The target is a DUF7793 domain-containing protein from a Bacteroidota bacterium, possibly just one domain of it.

Target sequence: METTEDIHILETQSGSTHLREDGIIHFTAKKDCREDLESAKENIEVIRKIAGNQIRPLLVDLRGYVSQTKESRDYYASDEMANYFSYVALIIDNSISGVIGNFYMGINKPIIPTRLFTSEEKAIEWLKSFDKINLSVS

Starting binder sequence: QQEYTVVPIVKVVGDRLEVDAIVYDKNGNELKGIRVEPKGPEKDDKRLTQVSAIYDKNGNVIVVLVVTYDKKTKKIKSQHQDVVYD

Predicted structure:
């Protein structure tokens, strides 16, 4: 694993993804992109490759995000996602478009703890707080 | 861990939902001066969905509220997420 090397960013139809040095998966949504089921599956495939099949926290930057289909939202809401993500932090801006609501509905099942932030720093801080309690206390 | 309790006020108007809300802080006090703004309806042959942003009196978004109405069962479901900001 590289600790001081270039971050490998993988592009998909709906955005870009990289693995942060702290182990958080960072997805940045493309501006004006409409996401469908194919792009959602593409994103999950990229995440699996980057994460090395480990369950990791997910940071999603949705500022400027446009829309997604019902099928893509349902896919992200499926039980399968618990195989990939431990916690989800969504970064939004104050001018929220309807797109944020559509994305949030895709994760409306309470299986994966999810919170909304206007601050990237606070989102990362929240995701990292679970490392401190990352004891097997299930 | 939610800071807010949200009580949605929902009216079904034809093929859309009109959504308002009462918001209480963690101490049970009603927040004054909030605004509930629609951010995007969604519907299909089975359901109506309304996503709304709730802003505090200072214009900061504090809650995203989602209300769904099932046309067959006539059931209304809602959920919300608090927004964490600096």
């Amino acid at each position: 694993m590289e600790t001081t090397e270039d971050i490998h960013i993988l592009e998909t139809q709906s955005g870009s993804t990289h693995l942060r040095e702290d182990g958080i998966i960072h997805f940045t949504a493309k501006k004006d992109c409409r996401e469908d089921l194919e792009s959602a599956k593409e994103n999950i495939e990229v995440i699996r490759k980057i994460a090395g099949n480990q369950i990791r926290p997910l940071l999603v930057d949705l500022r400027g995000y446009v829309s997604q289909t019902k099928e893509s939202r349902d896919y992200y809401a499926s039980d399968e996602m618990a195989n990939y993500f431990s916690y989800v932090a969504l970064i939004i801006d104050n001018s929220i478009s309807g797109v944020i609501g559509n994305f949030y509905m895709g994760i409306n099942k309470p299986i994966i703890p999810t919170r909304l932030f206007t601050s990237e720093e606070k989102a990362i801080e929240w995701l990292k707080s679970f490392d401190k309690i990352n004891l097997s206390v299930s | 861990q939610q800071e807010y309790t949200v009580v949605p006020i929902v009216k079904v108007v034809g093929d859309r939902l009109e959504v308002d809300a009462i918001v209480y802080d963690k101490n049970g006090n009603e927040l004054k001066g909030i605004r509930v703004e629609p951010k995007g309806p969604e519907k299909d042959d089975k359901r109506l969905t309304q996503v709304s942003a709730i802003y505090d009196k200072n214009g900061n978004v504090i809650v995203v509220l989602v209300v769904t109405y099932d046309k067959k069962t006539k059931k209304i479901k809602s959920q919300h997420q608090d927004v964490v900001y600096d």

All structures and binding changes here come from a model's prediction of each variant's interface, not from measurement.

The binder's loop residue V84 makes backbone hydrogen bonds with target L116 and T118 and packs against F117. What does V84E do?

Result: The variant ranks worse than the starting design, and the model cannot place it reliably on the target. Glutamate keeps the same backbone groups, so the likely problem is a charged side chain against the nonpolar ring of F117.

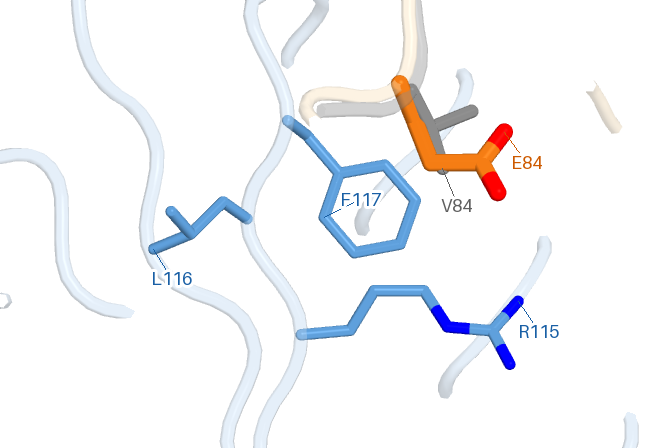
V84E near target R115, L116 and F117, with the old side chain gray, the new one orange and target residues blue. These views use one predicted model apiece and draw its polar contacts as dashes; some don't hold up in repeat predictions, and the text doesn't count them.

Y55, in the binder's fourth strand, hydrogen-bonds to the backbone of target N94. How does Y55Q, with a flexible amide, compare?

Result: The predicted effect is negative, and the binding pose becomes uncertain. Glutamine can also form hydrogen bonds, which suggests that tyrosine's size or shape matters.

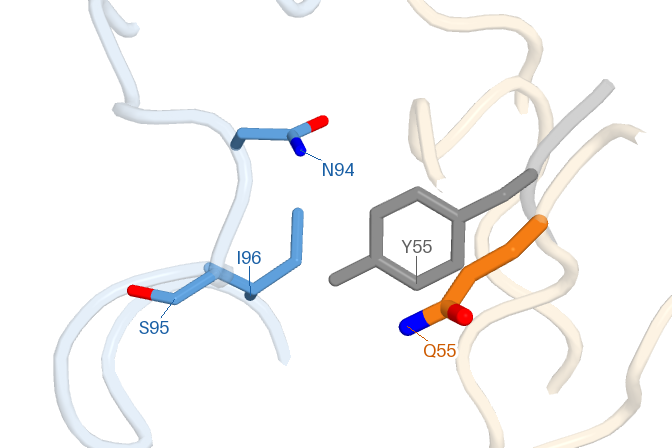
Y55Q near target N94, S95 and I96.

In the same strand, the binder's A53 only grazes target I96. What follows from A53E?

Result: It scores below the starting design, with no dependable pose. A larger, charged side chain may fit poorly beside the hydrophobic I96.

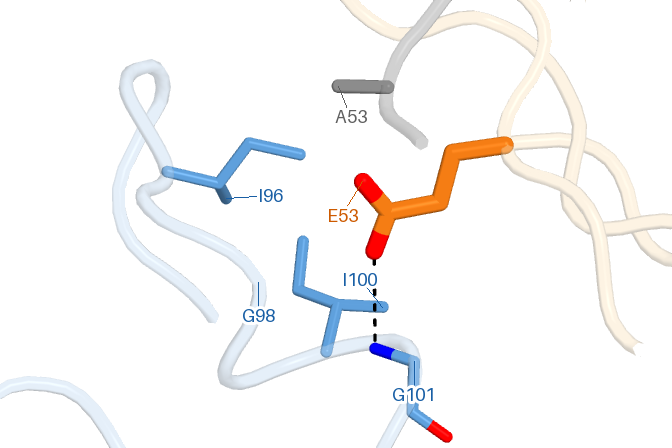
A53E near target I96, G98, I100 and G101.

The binder's loop residue V83 rests against target I92 and L116. What is the effect of V83L, one carbon larger?

Result: The replacement is predicted to be deleterious, and the model finds no convincing arrangement. Both residues are hydrophobic, so the site probably prefers valine's compact shape.

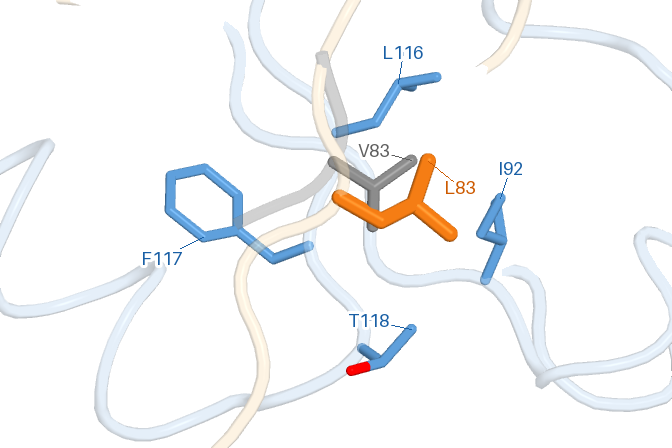
V83L near target I92, L116, F117 and T118.

Y55H puts a smaller, polar ring where the binder's tyrosine bonds to the backbone of target N94. How does it fare?

Result: It ranks worse, without a trustworthy pose. Histidine is aromatic and can hydrogen-bond, but those properties alone appear insufficient.

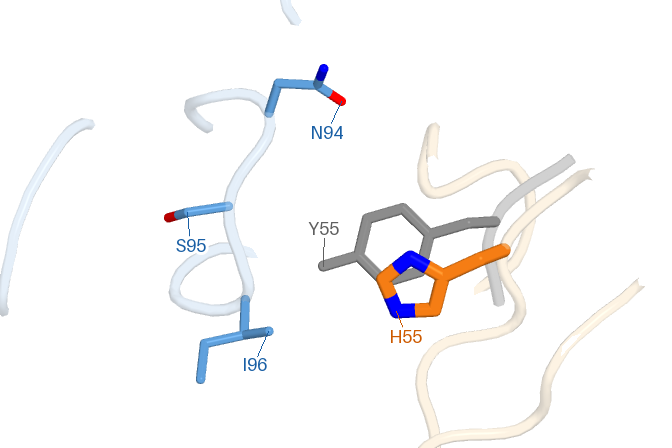
Y55H near target N94, S95 and I96.

The binder's loop residue V61 bonds through its backbone to target N94 and packs against N94 and I96. What happens with V61H?

Result: The variant is predicted to bind worse, and its placement is uncertain. A ring may be too bulky for the space valine fills.

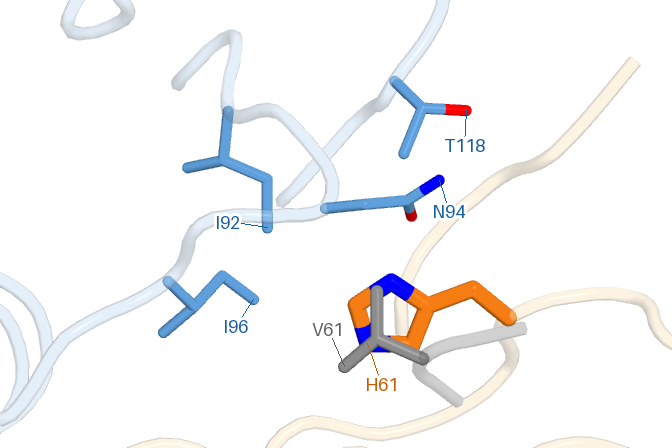
V61H near target I92, N94, I96 and T118.

Y55F removes only the hydroxyl from the binder tyrosine that bonds to target N94. What does that change?

Result: The replacement is predicted to be neutral, so the starting design stays. F55 packs against N94 without the hydrogen bond. Since glutamine and histidine both did worse, the six-membered ring seems to matter more than the bond.

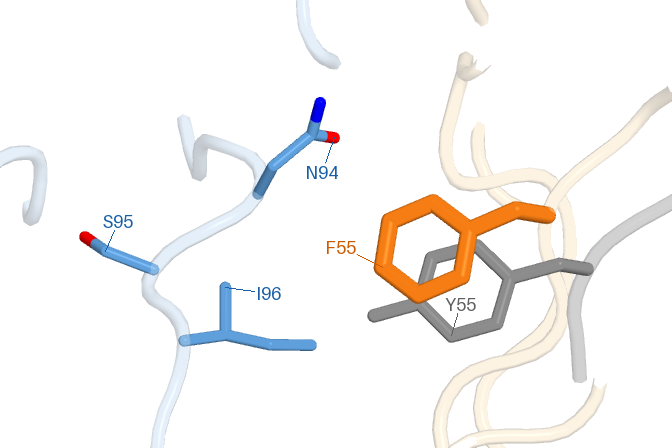
Y55F near target N94, S95 and I96.

Q81, in the binder's sixth strand, hydrogen-bonds to the backbone of target T114 and packs against L116. How does Q81W rank?

Result: It ranks better and becomes the best design so far. W81 gives up the hydrogen bond but packs against target F103, T114 and L116. Elsewhere, binder K39 and V51 gain contact with target I100, and binder G40 forms a backbone hydrogen bond to target Y104. The broad indole ring probably covers this largely nonpolar patch more fully than glutamine does.

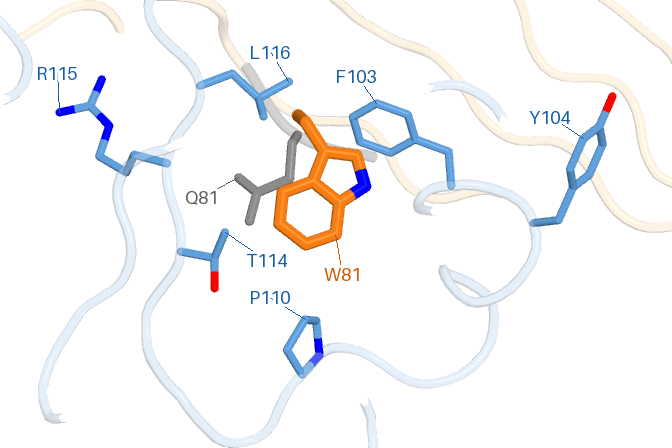
Q81W near target F103, Y104, P110, T114, R115 and L116.

With W81 in place, P41 in the binder's third strand makes a backbone hydrogen bond to target Y104. What does P41S do?

Result: The predicted effect is positive, and S41 is carried forward alongside W81. Serine keeps the bond to Y104, while neighboring G40 loses its own. The contacts do not explain the gain, though removing proline's backbone constraint may suit the strand.

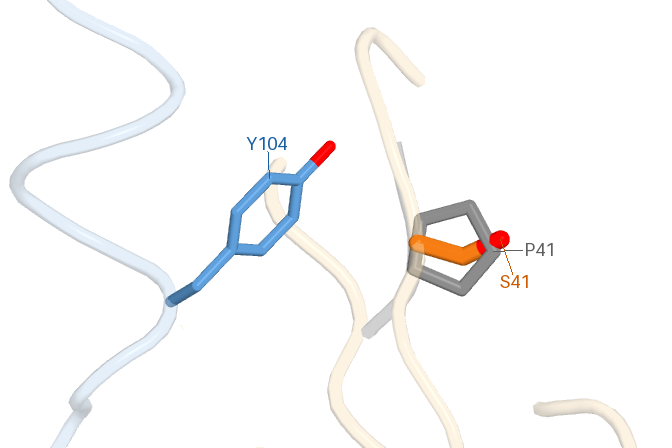
P41S near target Y104.

Q79, in the binder's sixth strand, now lies in light contact with target G106, I107 and K109. What comes of Q79V?

Result: It scores about level with the best design so far and is not kept. V79 has no consistent target contact, and the pose shifts. Binder E42 and T49 pick up target M105, and V51 picks up G101. Meanwhile, binder K39 leaves target S95 and I100, and S41 loses its bond to Y104. These gains and losses may cancel.

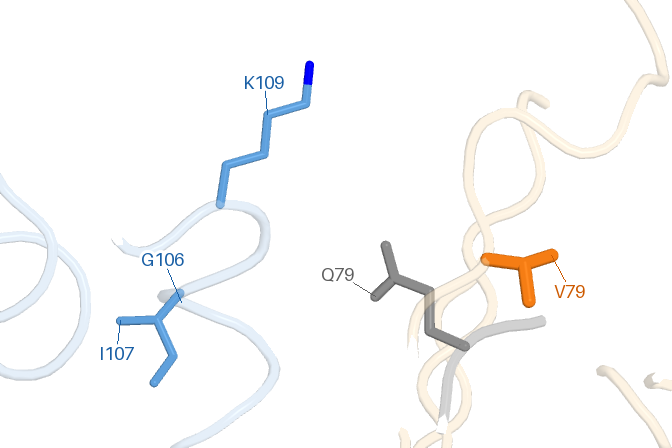
Q79V near target G106, I107 and K109.

The binder's last residue, D86, sits close to the like charge of target E121. How does the uncharged D86F compare?

Result: It scores below the best design so far. F86 only brushes target T118 and S119. Any relief from repulsion is apparently outweighed, perhaps because a large hydrophobic ring finds little to pack against at this polar edge.

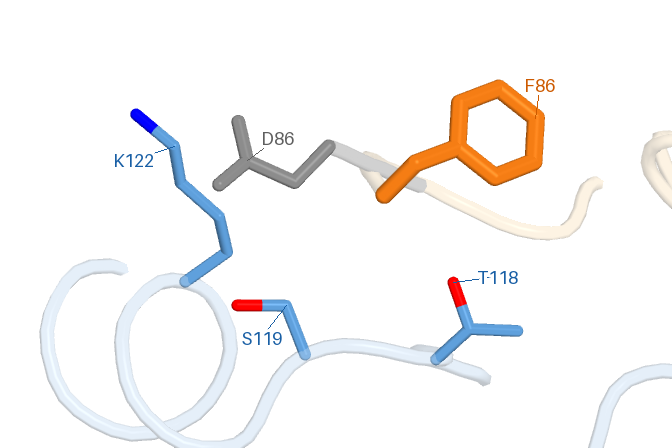
D86F near target T118, S119 and K122.

Binder V61 still packs against target N94 and bonds to it through the backbone. What is the effect of a nonpolar ring here, in V61F?

Result: The replacement is predicted to be deleterious. F61 packs against target I92, D93 and N94, but the backbone bond disappears. Binder V84 gains contact with target K122, while binder K39 loses its contacts with S95 and I100. Together with V61H, this suggests that a ring disturbs the loop's fit whatever its polarity.

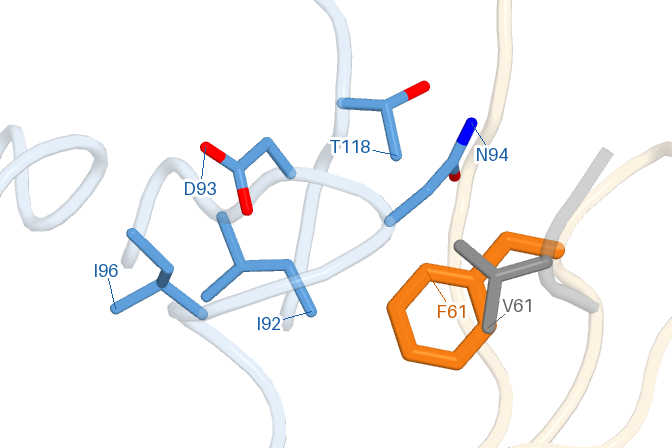
V61F near target I92, D93, N94, I96 and T118.

In the design carrying W81 and S41, binder Y55 both packs against target N94 and bonds to its backbone. What does Y55H do in this setting?

Result: It ranks far worse. H55 makes no lasting target contact, and binder K39 loses its hold on target S95 and I96. The larger ring probably helps seat this whole part of the binder.

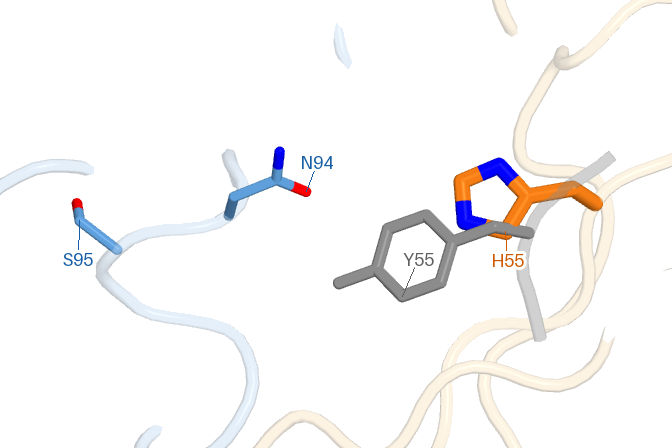
Y55H near target N94 and S95.

E42, in the binder's third strand, packs against target Y104. How does the hydrophobic replacement E42L fare?

Result: The variant is predicted to bind far worse. L42 packs against both Y104 and M105, and binder Y85 gains contact with target T118. However, binder K39, V51 and V83 lose their packing on target S95, F103 and F117, respectively. The charge may matter, since E42 forms a salt bridge with target R73 in the starting design, though that bridge is not seen just before this replacement.

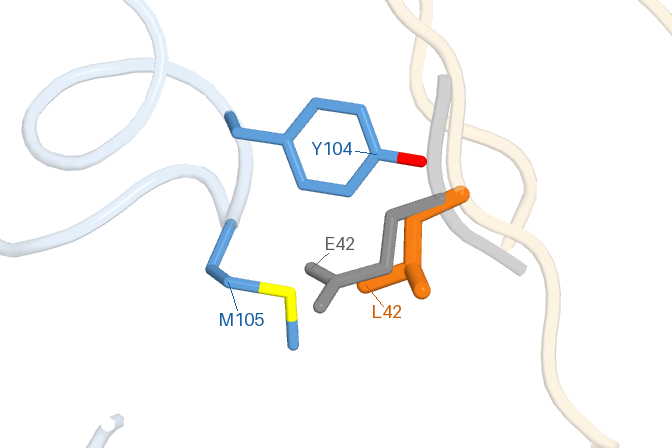
E42L near target Y104 and M105.

The binder's loop residue Y85 makes only glancing contact with target T118. What happens with Y85N?

Result: It ranks far better and joins W81 and S41 in the best design so far. N85 hydrogen-bonds to T118, and neighboring V84 gains packing on target K122, although binder K39 stops packing on S95. A short amide seems to suit this polar loop better than a large, mostly idle ring.

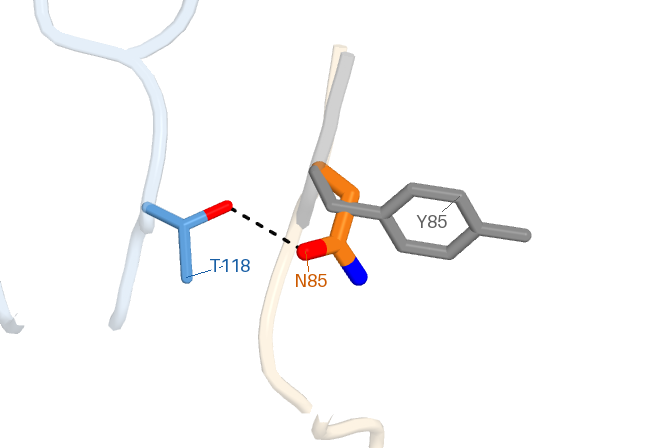
Y85N near target T118.

Next to N85, binder V84 packs against target F117 and K122 and keeps its backbone bonds with L116 and T118. With that lysine nearby, what does V84E do?

Result: The predicted effect is negative. E84 retains the backbone bonds and the F117 contact, but loses the packing on K122 and forms no salt bridge with it. Both tests of this replacement suggest that a nonpolar, strand-favoring valine fits better.

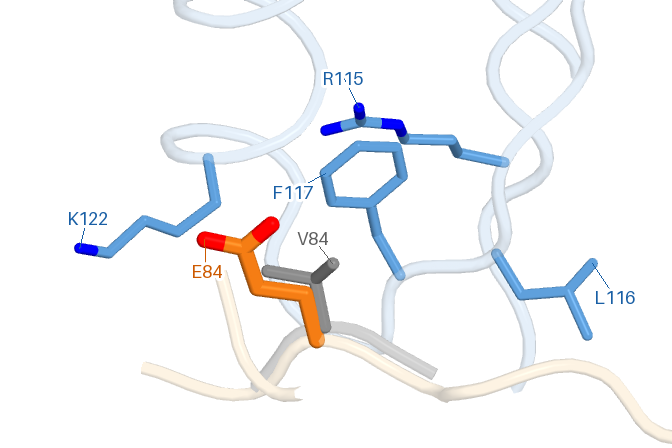
V84E near target R115, L116, F117 and K122.

Binder A53 now packs against target I96. How does the larger, hydrophobic A53I compare?

Result: It scores far below the best design so far. The pose shifts, and I53 has no stable target contact. Binder K39 loses its hydrogen bond to target S95, and Y55 and G59 lose theirs to N94. Since glutamate also ranked worse here, limited room is the likeliest explanation.

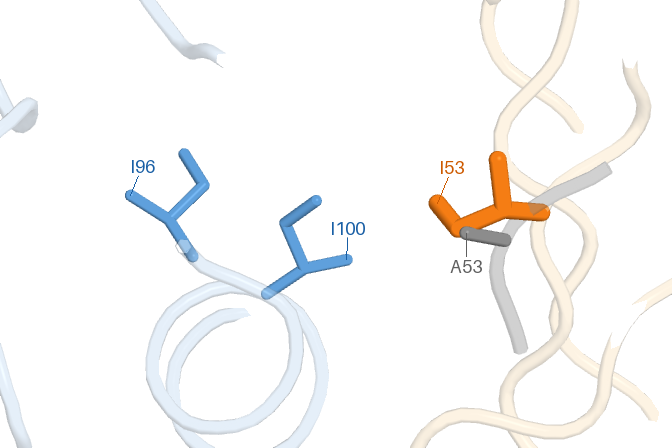
A53I near target I96 and I100.

The binder's loop residue N60 lies at the fringe of target N94. What follows from N60L?

Result: The replacement is predicted to be neutral and is not kept. L60 is just as marginal a contact. Binder V51 and V84 lose packing on target I100 and K122, at no clear cost. This side chain probably contributes little to the interface.

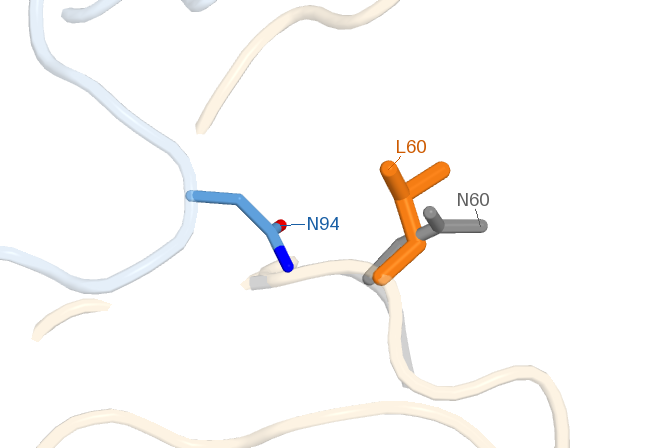
N60L near target N94.

K77, in the binder's sixth strand, just skims target I107. What is the effect of trimming it with K77A?

Result: The ranking is essentially unchanged, and K77 stays. A77 also skims I107, so lysine's length and charge appear to matter little here.

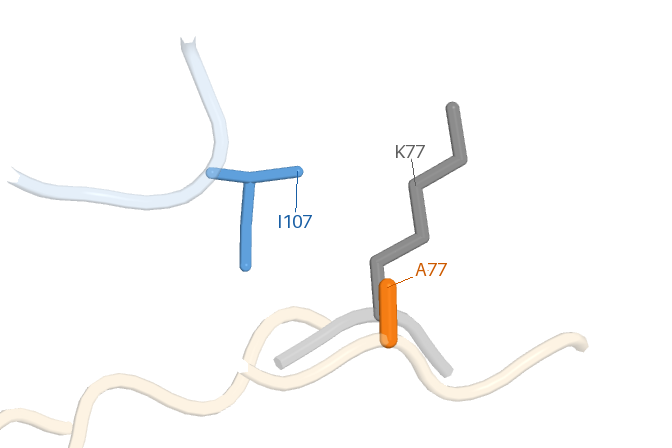
K77A near target I107.

The best design overall carries Q81W, P41S and Y85N. It ranks far better than the starting design, and its interface is predicted with confidence.

Final binder sequence: QQEYTVVPIVKVVGDRLEVDAIVYDKNGNELKGIRVEPKGSEKDDKRLTQVSAIYDKNGNVIVVLVVTYDKKTKKIKSQHWDVVND

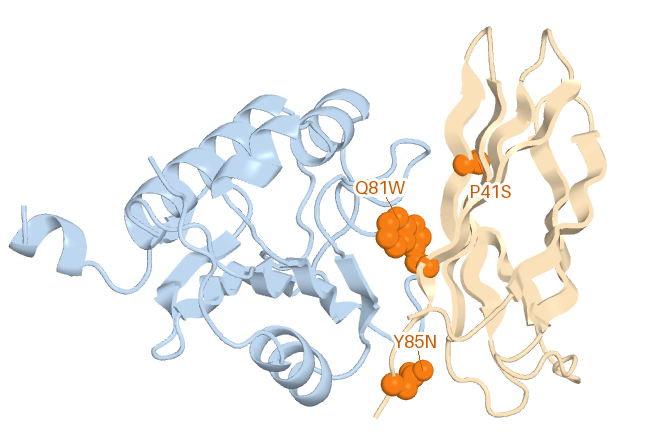
The final complex, with the target pale blue, the binder pale orange and the side chains that differ from the start as orange spheres.

The predictions favor a binder that pairs with the target's backbone at L116 and T118 and covers the nonpolar surface alongside. That calls for valine at binder positions 83 and 84, against target I92, L116 and F117, and tryptophan at 81, which in the final model packs on P110, T114 and L116. At the polar edge, they favor asparagine at 85 to bond with target T118, and aspartate over phenylalanine at 86, where D86 bonds to S119.

Around target N94 to I96, the predictions favor a close fit: a small alanine at binder position 53, tyrosine or phenylalanine at 55, and valine at 61. The backbones of binder G59 and V61 bond to N94, and binder K39 bonds to S95. Serine is preferred to proline at 41, and glutamate to leucine at 42, where E42 pairs with target R73 in the final model. Binder positions 60, 77 and 79 tolerate the replacements tried.

The changes to avoid, by these predictions, are extra bulk at binder positions 53, 61 and 83, glutamine or histidine at 55, glutamate at 84, and large hydrophobic side chains in place of the acids at 42 and 86.